An arginine on one helix of the target, a MarR family DNA-binding transcriptional regulator from Paraburkholderia, lay between the two chains of the starting antibody Fv. All structures and binding effects described here were computed, and none was measured.

Target sequence: MFDHCLYFNSSALSRLVEREWGAVYAGFGLTPPQGFVLRVVLATPGCLSSQVADLLGIARPTATRLLDNLSDKGLVERRQGETDGREWRVYATRAGKALERPINEASAQIAKNLRARVGPELFEAAVTSMHNVRKALG

Starting Fv: VH: QVQLQHSGGGLEQPGGSLRISCAASGFTKGPQLMSWVRQAPGKGLQWVSTIFFNVRLIHYADSVRGRFTVSRDTSKNMVYLQMNSLRVEDTALYYCVKVEGEDEFWGQGTLVTVSS VL: DIQMTQSPATLSVSPGETVTLSCRASQSVEDNLAWYRHKAGQAPMILVSGASRRLSGAPARFSGSGYGTEFTLTITSLQSEDFAVYYCLQFGHLSETFGQGTKVEVK

Folding the sequences together gives this model.
């Protein structure tokens, strides 16, 4: 019925993909949003919560809540900035760093499985198209 | 106040089995990682195994893989090391180590002696 | 698989001196390197993590540096409790590896 609607298709696809990643991240005691925030902090030590929000395309209060959750789990910590004491920079803890390789390997495996199920050509075209539309709308 | 309490240990013959344990108390956040580290007499520190409490991931040093098994009781904040097929070179003081965020806590160790 | 080599094996120094200990990894561990002090009769104490970040329980006289494969720990103005064995630990891979240790002893 709504096969030509961008909103319908993106929302429906998001729910399907979220189930796949949800199962993977649950094995780490994380939700997919928590897992992606952790991966941003691991790749960008000393990032600000606003930078996390920008990179993931989420609202700043959402990024702060996810960082609080990760901090409560002992996976990240905040430190005051050296030049601006009002500035809080985020770093992964040793426990957070220890999860980096397992999480990346698990994420790569689910992407590989989905690519096989969808077909390599369709998968790559879909990811590229969705990325380009996201950039054009942002 | 964080405390790590060791129990078990003692003397065993080569080929035998022994279980040692470590209980953690006083943590403000639940444990994320616990490790076993050992030191043989006159030797340096050697990592044995790490268990991720939030995830069922356990890694072992090559020298103990297949012979040692780590397990946990998350309700009691307990970690166990089951040591099978013991060898003389497993003789060591065994430390449990808890990582909570950036903090690292060491127990005082449990002596395991393997000799005929 | 990753080997950690510490140098020197033994260092004989007087109290109040400044010393530098070295640790080399067989392959890059980035900044995933910790330093420990191990005094006889006590459990090891972590001093530095992340190669250069001194932990709150460690005295200010300890400082670490390095990235990749080459790391140093500097101890300024040695105190009596600093005569001990020092270990580096890599945790940048699934397995962890201690160096063999550097013994710092009184001259």
């Amino acid at each position: 019925m709504f096969d030509h609607c961008l909103y319908f298709n993106s929302s429906a696809l998001s729910r399907l993909v979220e189930r796949e990643w949800g199962a993977v991240y649950a094995g780490f005691g994380l939700t997919p949003p928590q897992g992606f925030v952790l991966r941003v902090v691991l790749a960008t030590p000393g990032c600000l919560s606003s930078q996390v929000a920008d990179l993931l395309g989420i609202a700043r209060p959402t990024a702060t809540r996810l960082l609080d959750n990760l901090s409560d789990k002992g996976l990240v910590e905040r430190r005051q900035g050296e030049t601006d004491g009002r500035e809080w920079r985020v770093y992964a803890t040793r426990a957070g760093k220890a999860l980096e390789r397992p999480i990346n390997e698990a994420s790569a495996q689910i992407a590989k499985n989905l690519r096989a199920r969808v077909g390599p050509e369709l998968f790559e075209a879909a990811v590229t198209s969705m990325h380009n539309v996201r950039k054009a709308l942002g | 106040q964080v405390q790590l309490q060791h129990s078990g240990g003692g003397l065993e013959q080569p080929g035998g089995s022994l279980r040692i344990s470590c209980a953690a108390s006083g943590f403000t956040k639940g444990p994320q990682l616990m490790s076993w580290v050992r030191q043989a007499p006159g030797k340096g520190l050697q990592w044995v195994s790490t268990i991720f409490f939030n995830v069922r991931l356990i890694h072992y040093a090559d020298s103990v893989r297949g012979r040692f098994t780590v397990s946990r009781d998350t309700s009691k904040n307990m970690v166990y090391l089951q040591m099978n097929s013991l060898r003389v070179e497993d003789t060591a003081l065994y430390y449990c180590v808890k990582v909570e965020g950036e903090d690292e806590f060491w127990g005082q160790g449990t002596l395991v002696t393997v000799s005929s | 698989d990753i080997q950690m080599t510490q140098s020197p094996a033994t260092l004989s120094v007087s109290p109040g001196e400044t010393v530098t200990l070295s640790c080399r990894a067989s392959q890059s561990v980035e900044d995933n390197l910790a330093w420990y002090r191990h005094k006889a009769g006590q459990a090891p104490m972590i001093l530095v993590s992340g190669a250069s970040r001194r932990l709150s329980g460690a005295p200010a006289r300890f400082s670490g540096s390095g990235y990749g494969t080459e790391f140093t720990l500097t101890i300024t103005s040695l105190q009596s409790e600093d005569f001990a064995v020092y270990y580096c630990l890599q945790f940048g891979h699934l397995s962890e590896t201690f160096g063999q240790g550097t013994k710092v002893e009184v001259k």

That arginine, Arg94, formed salt bridges with VH Glu104 and VL Glu96, hydrogen-bonded to VL Tyr36 and rested against VL Phe91. Binder residues are marked VH or VL and numbered sequentially along each chain; unmarked residues belong to the target.

## Step 1

VH E102M+E104Y was combined with VL L89A+E96K. VH Glu102 had touched Thr93 and the Arg94 backbone, the other glutamates had paired with Arg94, and VL Leu89 had grazed it. The set was predicted to destabilize the complex and was dropped. No reliable pose emerged, but removing the arginine's acidic partners and placing a lysine nearby probably contributed.

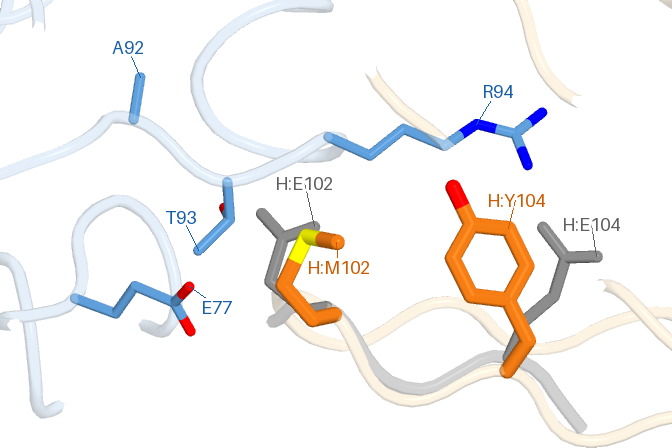
VH E102M+E104Y overlaid on the earlier pose near Glu77, Thr93 and Arg94, with old side chains gray, new ones orange and target residues blue. The close-ups each come from a single predicted structure, whose polar contacts are dashed; the text counts only contacts that most of the models share.

## Step 2

VH P31I replaced a CDR-H1 proline that had no persistent target contact. Predicted to stabilize the complex, this variant became the current lead. The isoleucine lay against Leu75 and made a main-chain hydrogen bond with Lys73, plausibly helped by the backbone NH and flexibility that proline lacks.

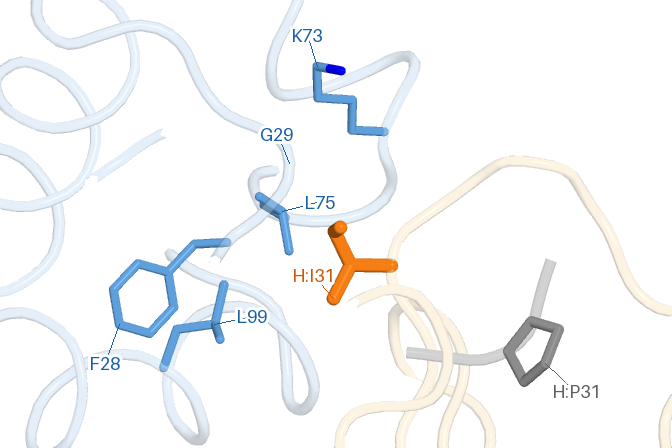
VH P31I near Phe28, Lys73 and Leu75, with the old binder overlaid on the new pose.

## Step 3

VH E102H exchanged a glutamate that touched Thr93, bonded to the Arg94 backbone and sat against the like-charged Glu77. The replacement was predicted to destabilize the complex and was not kept. Relief of repulsion might have been expected, and without a dependable pose the result remained unexplained.

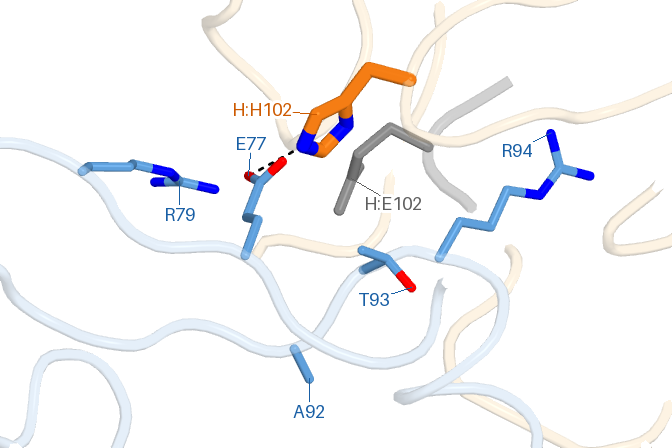
VH E102H beside Glu77, Arg79, Thr93 and Arg94.

## Step 4

VH L57A+G101I accompanied VL R53G. VH Leu57 had contacted Phe28 and Pro102, VH Gly101 had skimmed Gly74 and Thr93 through Ala95, and VL Arg53 had leaned on Arg79. A large destabilization was predicted, so the current lead stood. The pose was uncertain; crowding at the glycine site and lost packing elsewhere were both possible causes.

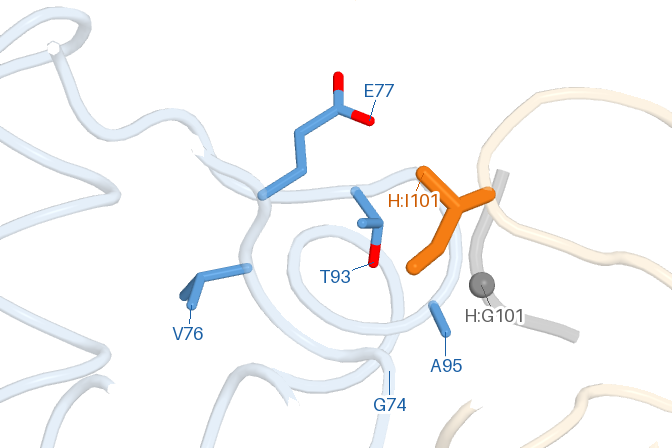
VH G101I among Gly74, Val76, Thr93 and Ala95.

## Step 5

VH G30L enlarged a residue that only brushed Lys73. Predicted stability was essentially unchanged, and the glycine stayed. Leucine packed against Lys73, but the VH Ile31 backbone bond to that residue was among the contacts lost, suggesting an even trade.

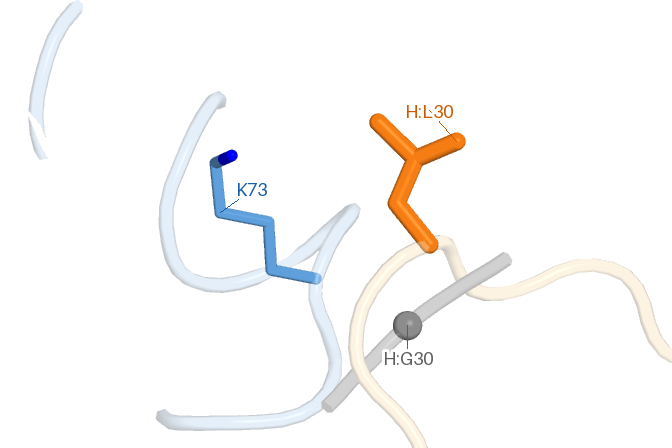
VH G30L next to Lys73.

## Step 6

VH I31T, at the isoleucine engaging Lys73 and Leu75, was paired with VL S49G, at a framework serine on the fringe of Arg94. The pair was predicted to destabilize the complex and was discarded. Neither new residue held a contact, and the binder shifted. Threonine, like proline, may have been a poorer partner for the nonpolar Leu75, although its effect was not isolated.

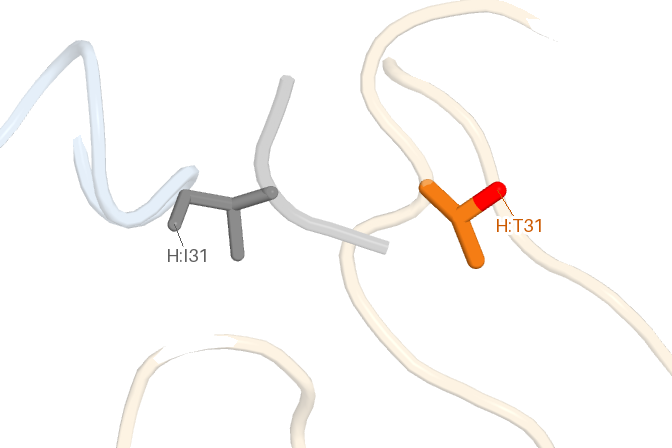
VH I31T, with the old binder overlaid on the new pose.

## Step 7

VH G30K+L57Y+E102H came with VL N32Y. Previously, VH Gly30 had brushed Lys73, VH Leu57 had met Phe28 and Pro102, VH Glu102 had adjoined Glu77, Thr93 and Arg94, and VL Asn32 had hydrogen-bonded to Lys97. Together they were predicted to stabilize the complex, and all were carried forward.

VH Lys30 lay along Lys73 and Gly74, VH Tyr57 against Pro102, and VL Tyr32 against Lys97. Glu77 gained a hydrogen bond from VH His102 and a salt bridge from VL Arg53. Because the histidine alone had been unfavorable, it presumably either depended on its companions or was outweighed by them.

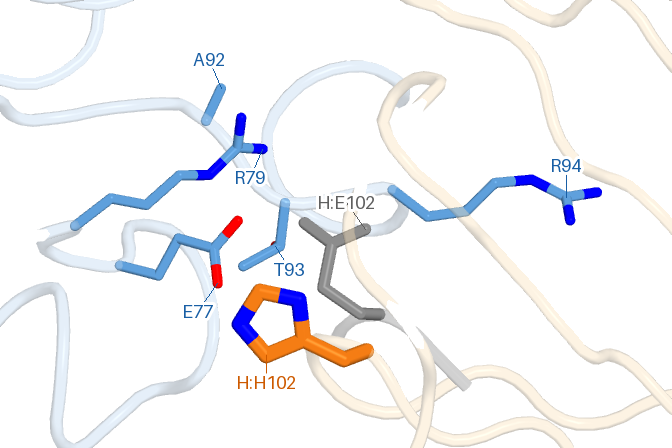
VH E102H with Glu77, Thr93 and Arg94.

## Step 8

VH E104P replaced a glutamate salt-bridged to Arg94. The prediction was a destabilized complex, and the glutamate was retained. Proline scarcely reached Arg94, and the CDR-H1 contacts with Lys73 also lapsed. The missing charge pair was the likeliest cause, perhaps compounded by a constrained backbone.

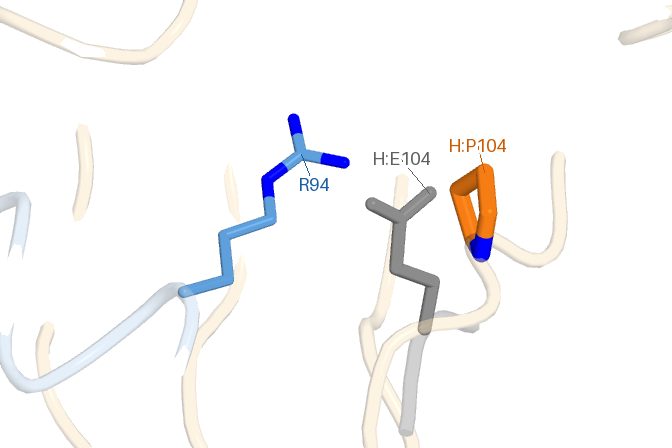
VH E104P beside Arg94.

## Step 9

VH T28S was joined by VL E30K+R53T. Of the old residues, only VL Arg53 had a lasting partner, the oppositely charged Glu77. This combination was predicted to stabilize the complex and became the current lead.

VL Thr53 hydrogen-bonded to Glu77 and Arg79, VL Lys30 reached Pro45, and VL Tyr32 bonded to the Leu42 backbone, while VH Ser28 stayed unengaged. A neutral hydroxyl may suit adjacent opposite charges better than arginine does, though no single replacement could be credited.

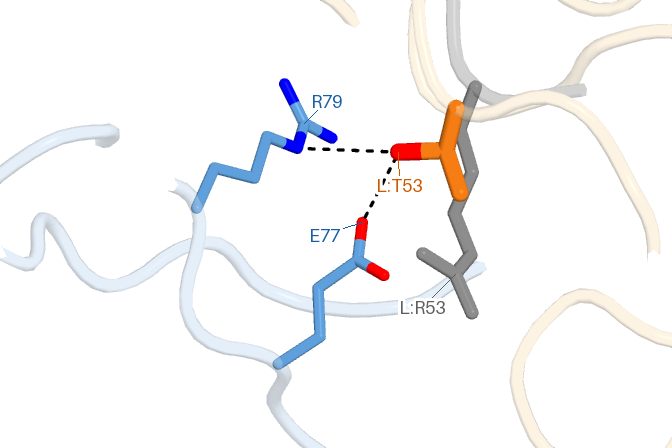
VL R53T facing Glu77 and Arg79.

## Step 10

VH K30M+V99N was tested with VL K30S+S52N. VH Lys30 had contacted Lys73 and Gly74, VH Val99 Arg94, and VL Lys30 Pro45, while VL Ser52 had grazed Arg79. Predicted to destabilize the complex, the set was left behind. VL Ser30 lost Pro45, whereas the other positions kept their partners. VH Gly101 also lost its backbone bonds to Arg94 and Ala95, so the cost may have been partly indirect.

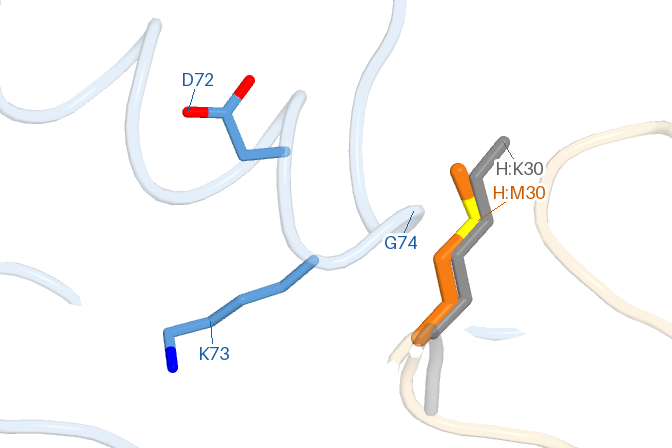
VH K30M near Asp72, Lys73 and Gly74.

## Step 11

VH G101I and VL E96R altered the glycine bonded to the Arg94 and Ala95 backbone and a glutamate paired with Arg94. They were predicted to destabilize the complex severely and were rejected. No trustworthy pose was obtained, but bulk at a close backbone approach and a positive charge facing Arg94 were both plausible liabilities.

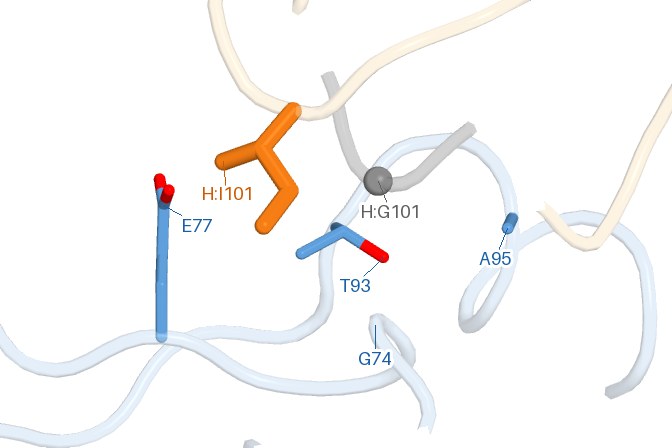
VH G101I with Gly74, Glu77, Thr93 and Ala95.

## Step 12

VH F52L and VL D31P replaced a phenylalanine resting on Ala98 and Leu99 and an aspartate by then salt-bridged to Arg79. The pair was predicted to stabilize the complex and was adopted. VH Leu52 preserved the nonpolar contacts, VL Pro31 met Pro45, and VL Ser52 gained a hydrogen bond to Arg79. The aromatic ring seemed dispensable, and proline may have steadied CDR-L1.

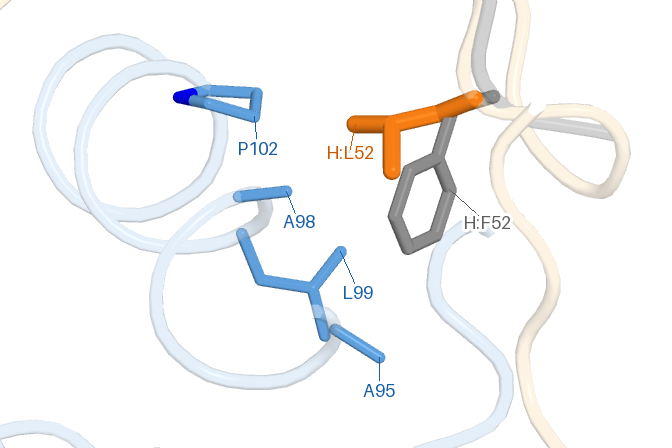
VH F52L against Ala95, Ala98, Leu99 and Pro102.

## Step 13

VL G92D added a side chain where the backbone bonded to Lys97. The complex was predicted to be about as stable as before, leaving the current lead in place. Aspartate kept that bond and formed a salt bridge with Lys97, but nearness to Glu100 and contacts lost elsewhere may have cancelled the benefit.

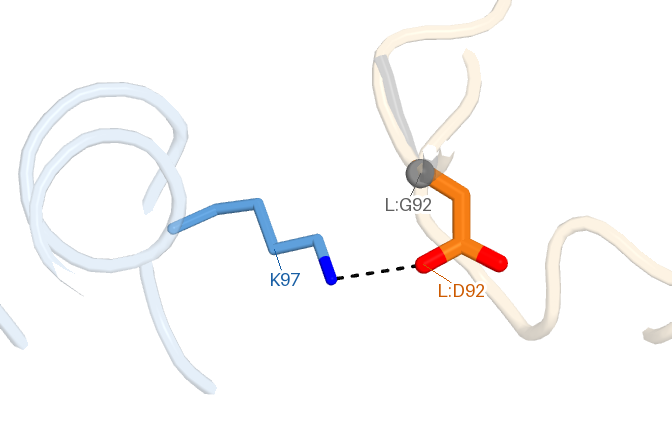
VL G92D beside Lys97.

## Step 14

VH L33F+D103N was combined with VL G92D. VH Leu33 had lightly touched Arg94, Ala95 and Ala98, VH Asp103 had lacked a regular partner, and VL Gly92 had bonded to Lys97. The predicted effect was neutral, and none was retained. VH Phe33 packed more fully, VH Asn103 remained unengaged and VL Asp92 again paired with Lys97. Loss of the CDR-H1 contacts with Lys73 and Gly74 possibly offset the gains.

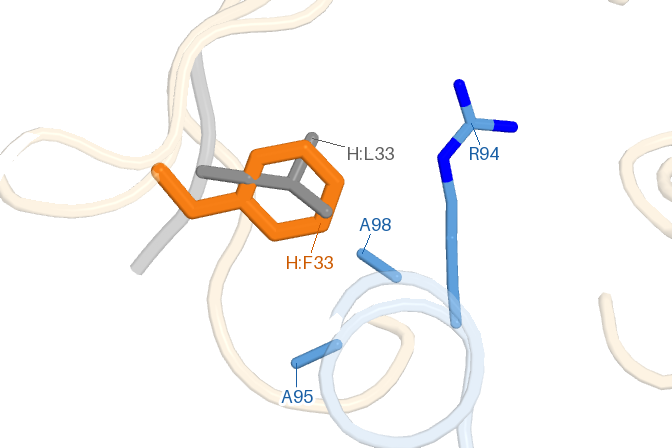
VH L33F near Arg94, Ala95 and Ala98.

## Step 15

VL L94E replaced a leucine lying against Arg101. It was predicted neither to stabilize nor to destabilize the complex appreciably, so leucine remained. Glutamate kept the packing and added a salt bridge, which perhaps only repaid the cost of stripping water from the charges.

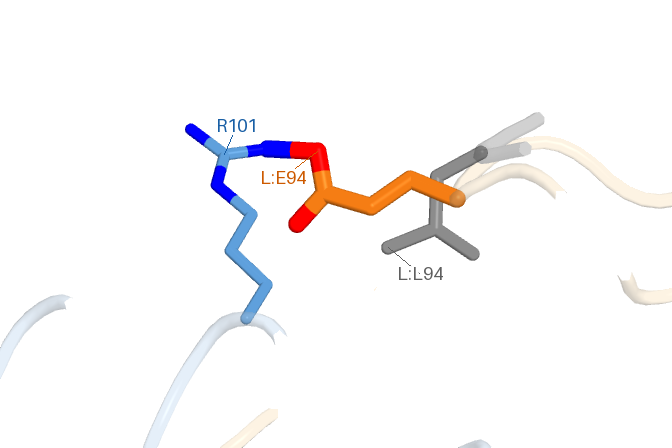
VL L94E alongside Arg101.

## Step 16

In VL P31K+G50L+L89Y+G92I, the outgoing proline had touched Pro45, the leucine had grazed Arg94, and the glycines had made backbone bonds to Arg79 and Lys97, respectively. The variant was predicted to destabilize the complex greatly and was set aside.

VL Lys31 approached the like-charged Arg79, VL Leu50 lost the backbone bond, and VL Ile92 kept its own. VL Tyr89 hydrogen-bonded to Arg94, but VH Gly101 and VH His102 lost their bonds to the target backbone. Added bulk may have displaced CDR-H3.

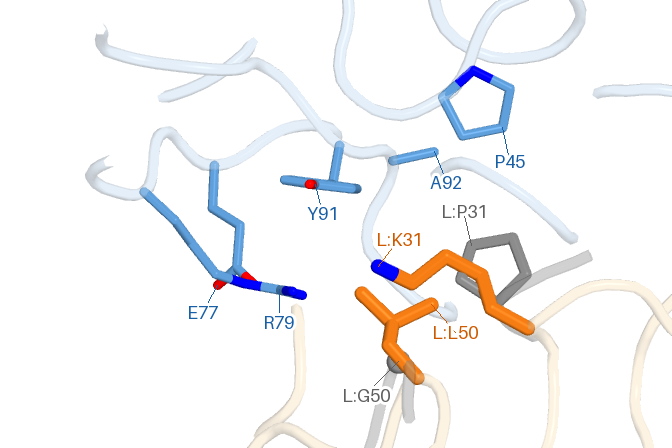
VL P31K+G50L near Pro45, Glu77, Arg79 and Tyr91.

## The resulting design

The best design came from step 12 and carried VH T28S+G30K+P31I+F52L+L57Y+E102H and VL E30K+D31P+N32Y+R53T. Its interface was modelled with confidence, and its complex was predicted to be far more stable than the starting one.

Final Fv: VH: QVQLQHSGGGLEQPGGSLRISCAASGFSKKIQLMSWVRQAPGKGLQWVSTILFNVRYIHYADSVRGRFTVSRDTSKNMVYLQMNSLRVEDTALYYCVKVEGHDEFWGQGTLVTVSS VL: DIQMTQSPATLSVSPGETVTLSCRASQSVKPYLAWYRHKAGQAPMILVSGASTRLSGAPARFSGSGYGTEFTLTITSLQSEDFAVYYCLQFGHLSETFGQGTKVEVK

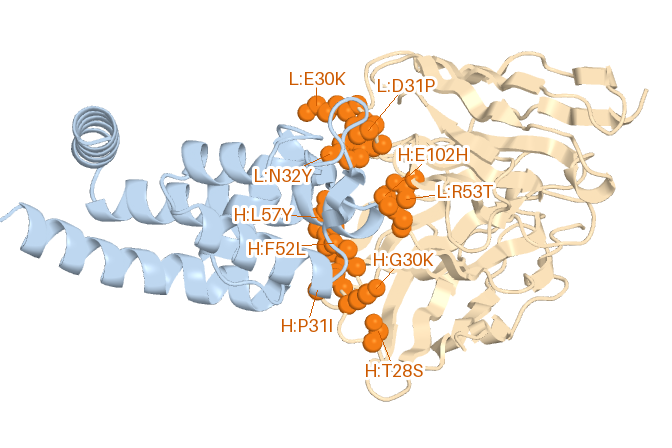
The whole final complex, with the target pale blue, the binder pale orange and side chains that differ from the start as orange spheres.

The predictions favored surrounding Arg94 with glutamates at VH 104 and VL 96, and keeping glycine at VH 101 against the target backbone. Around this core they favored aliphatic side chains at VH 31 for Leu75 and at VH 52 for Ala98 and Leu99. Within combinations, they also favored hydrogen-bonding residues at VH 102 and VL 53 for Glu77, tyrosines at VH 57 for Pro102 and VL 32 for Lys97, and lysine and proline at VL 30 and VL 31 for Pro45.

Extra salt bridges to Lys97 or Arg101 brought no predicted gain. The designs to avoid were those that removed or reversed the charges around Arg94, put bulk at VH 101, or otherwise broke the backbone bonds between CDR-H3 and the target.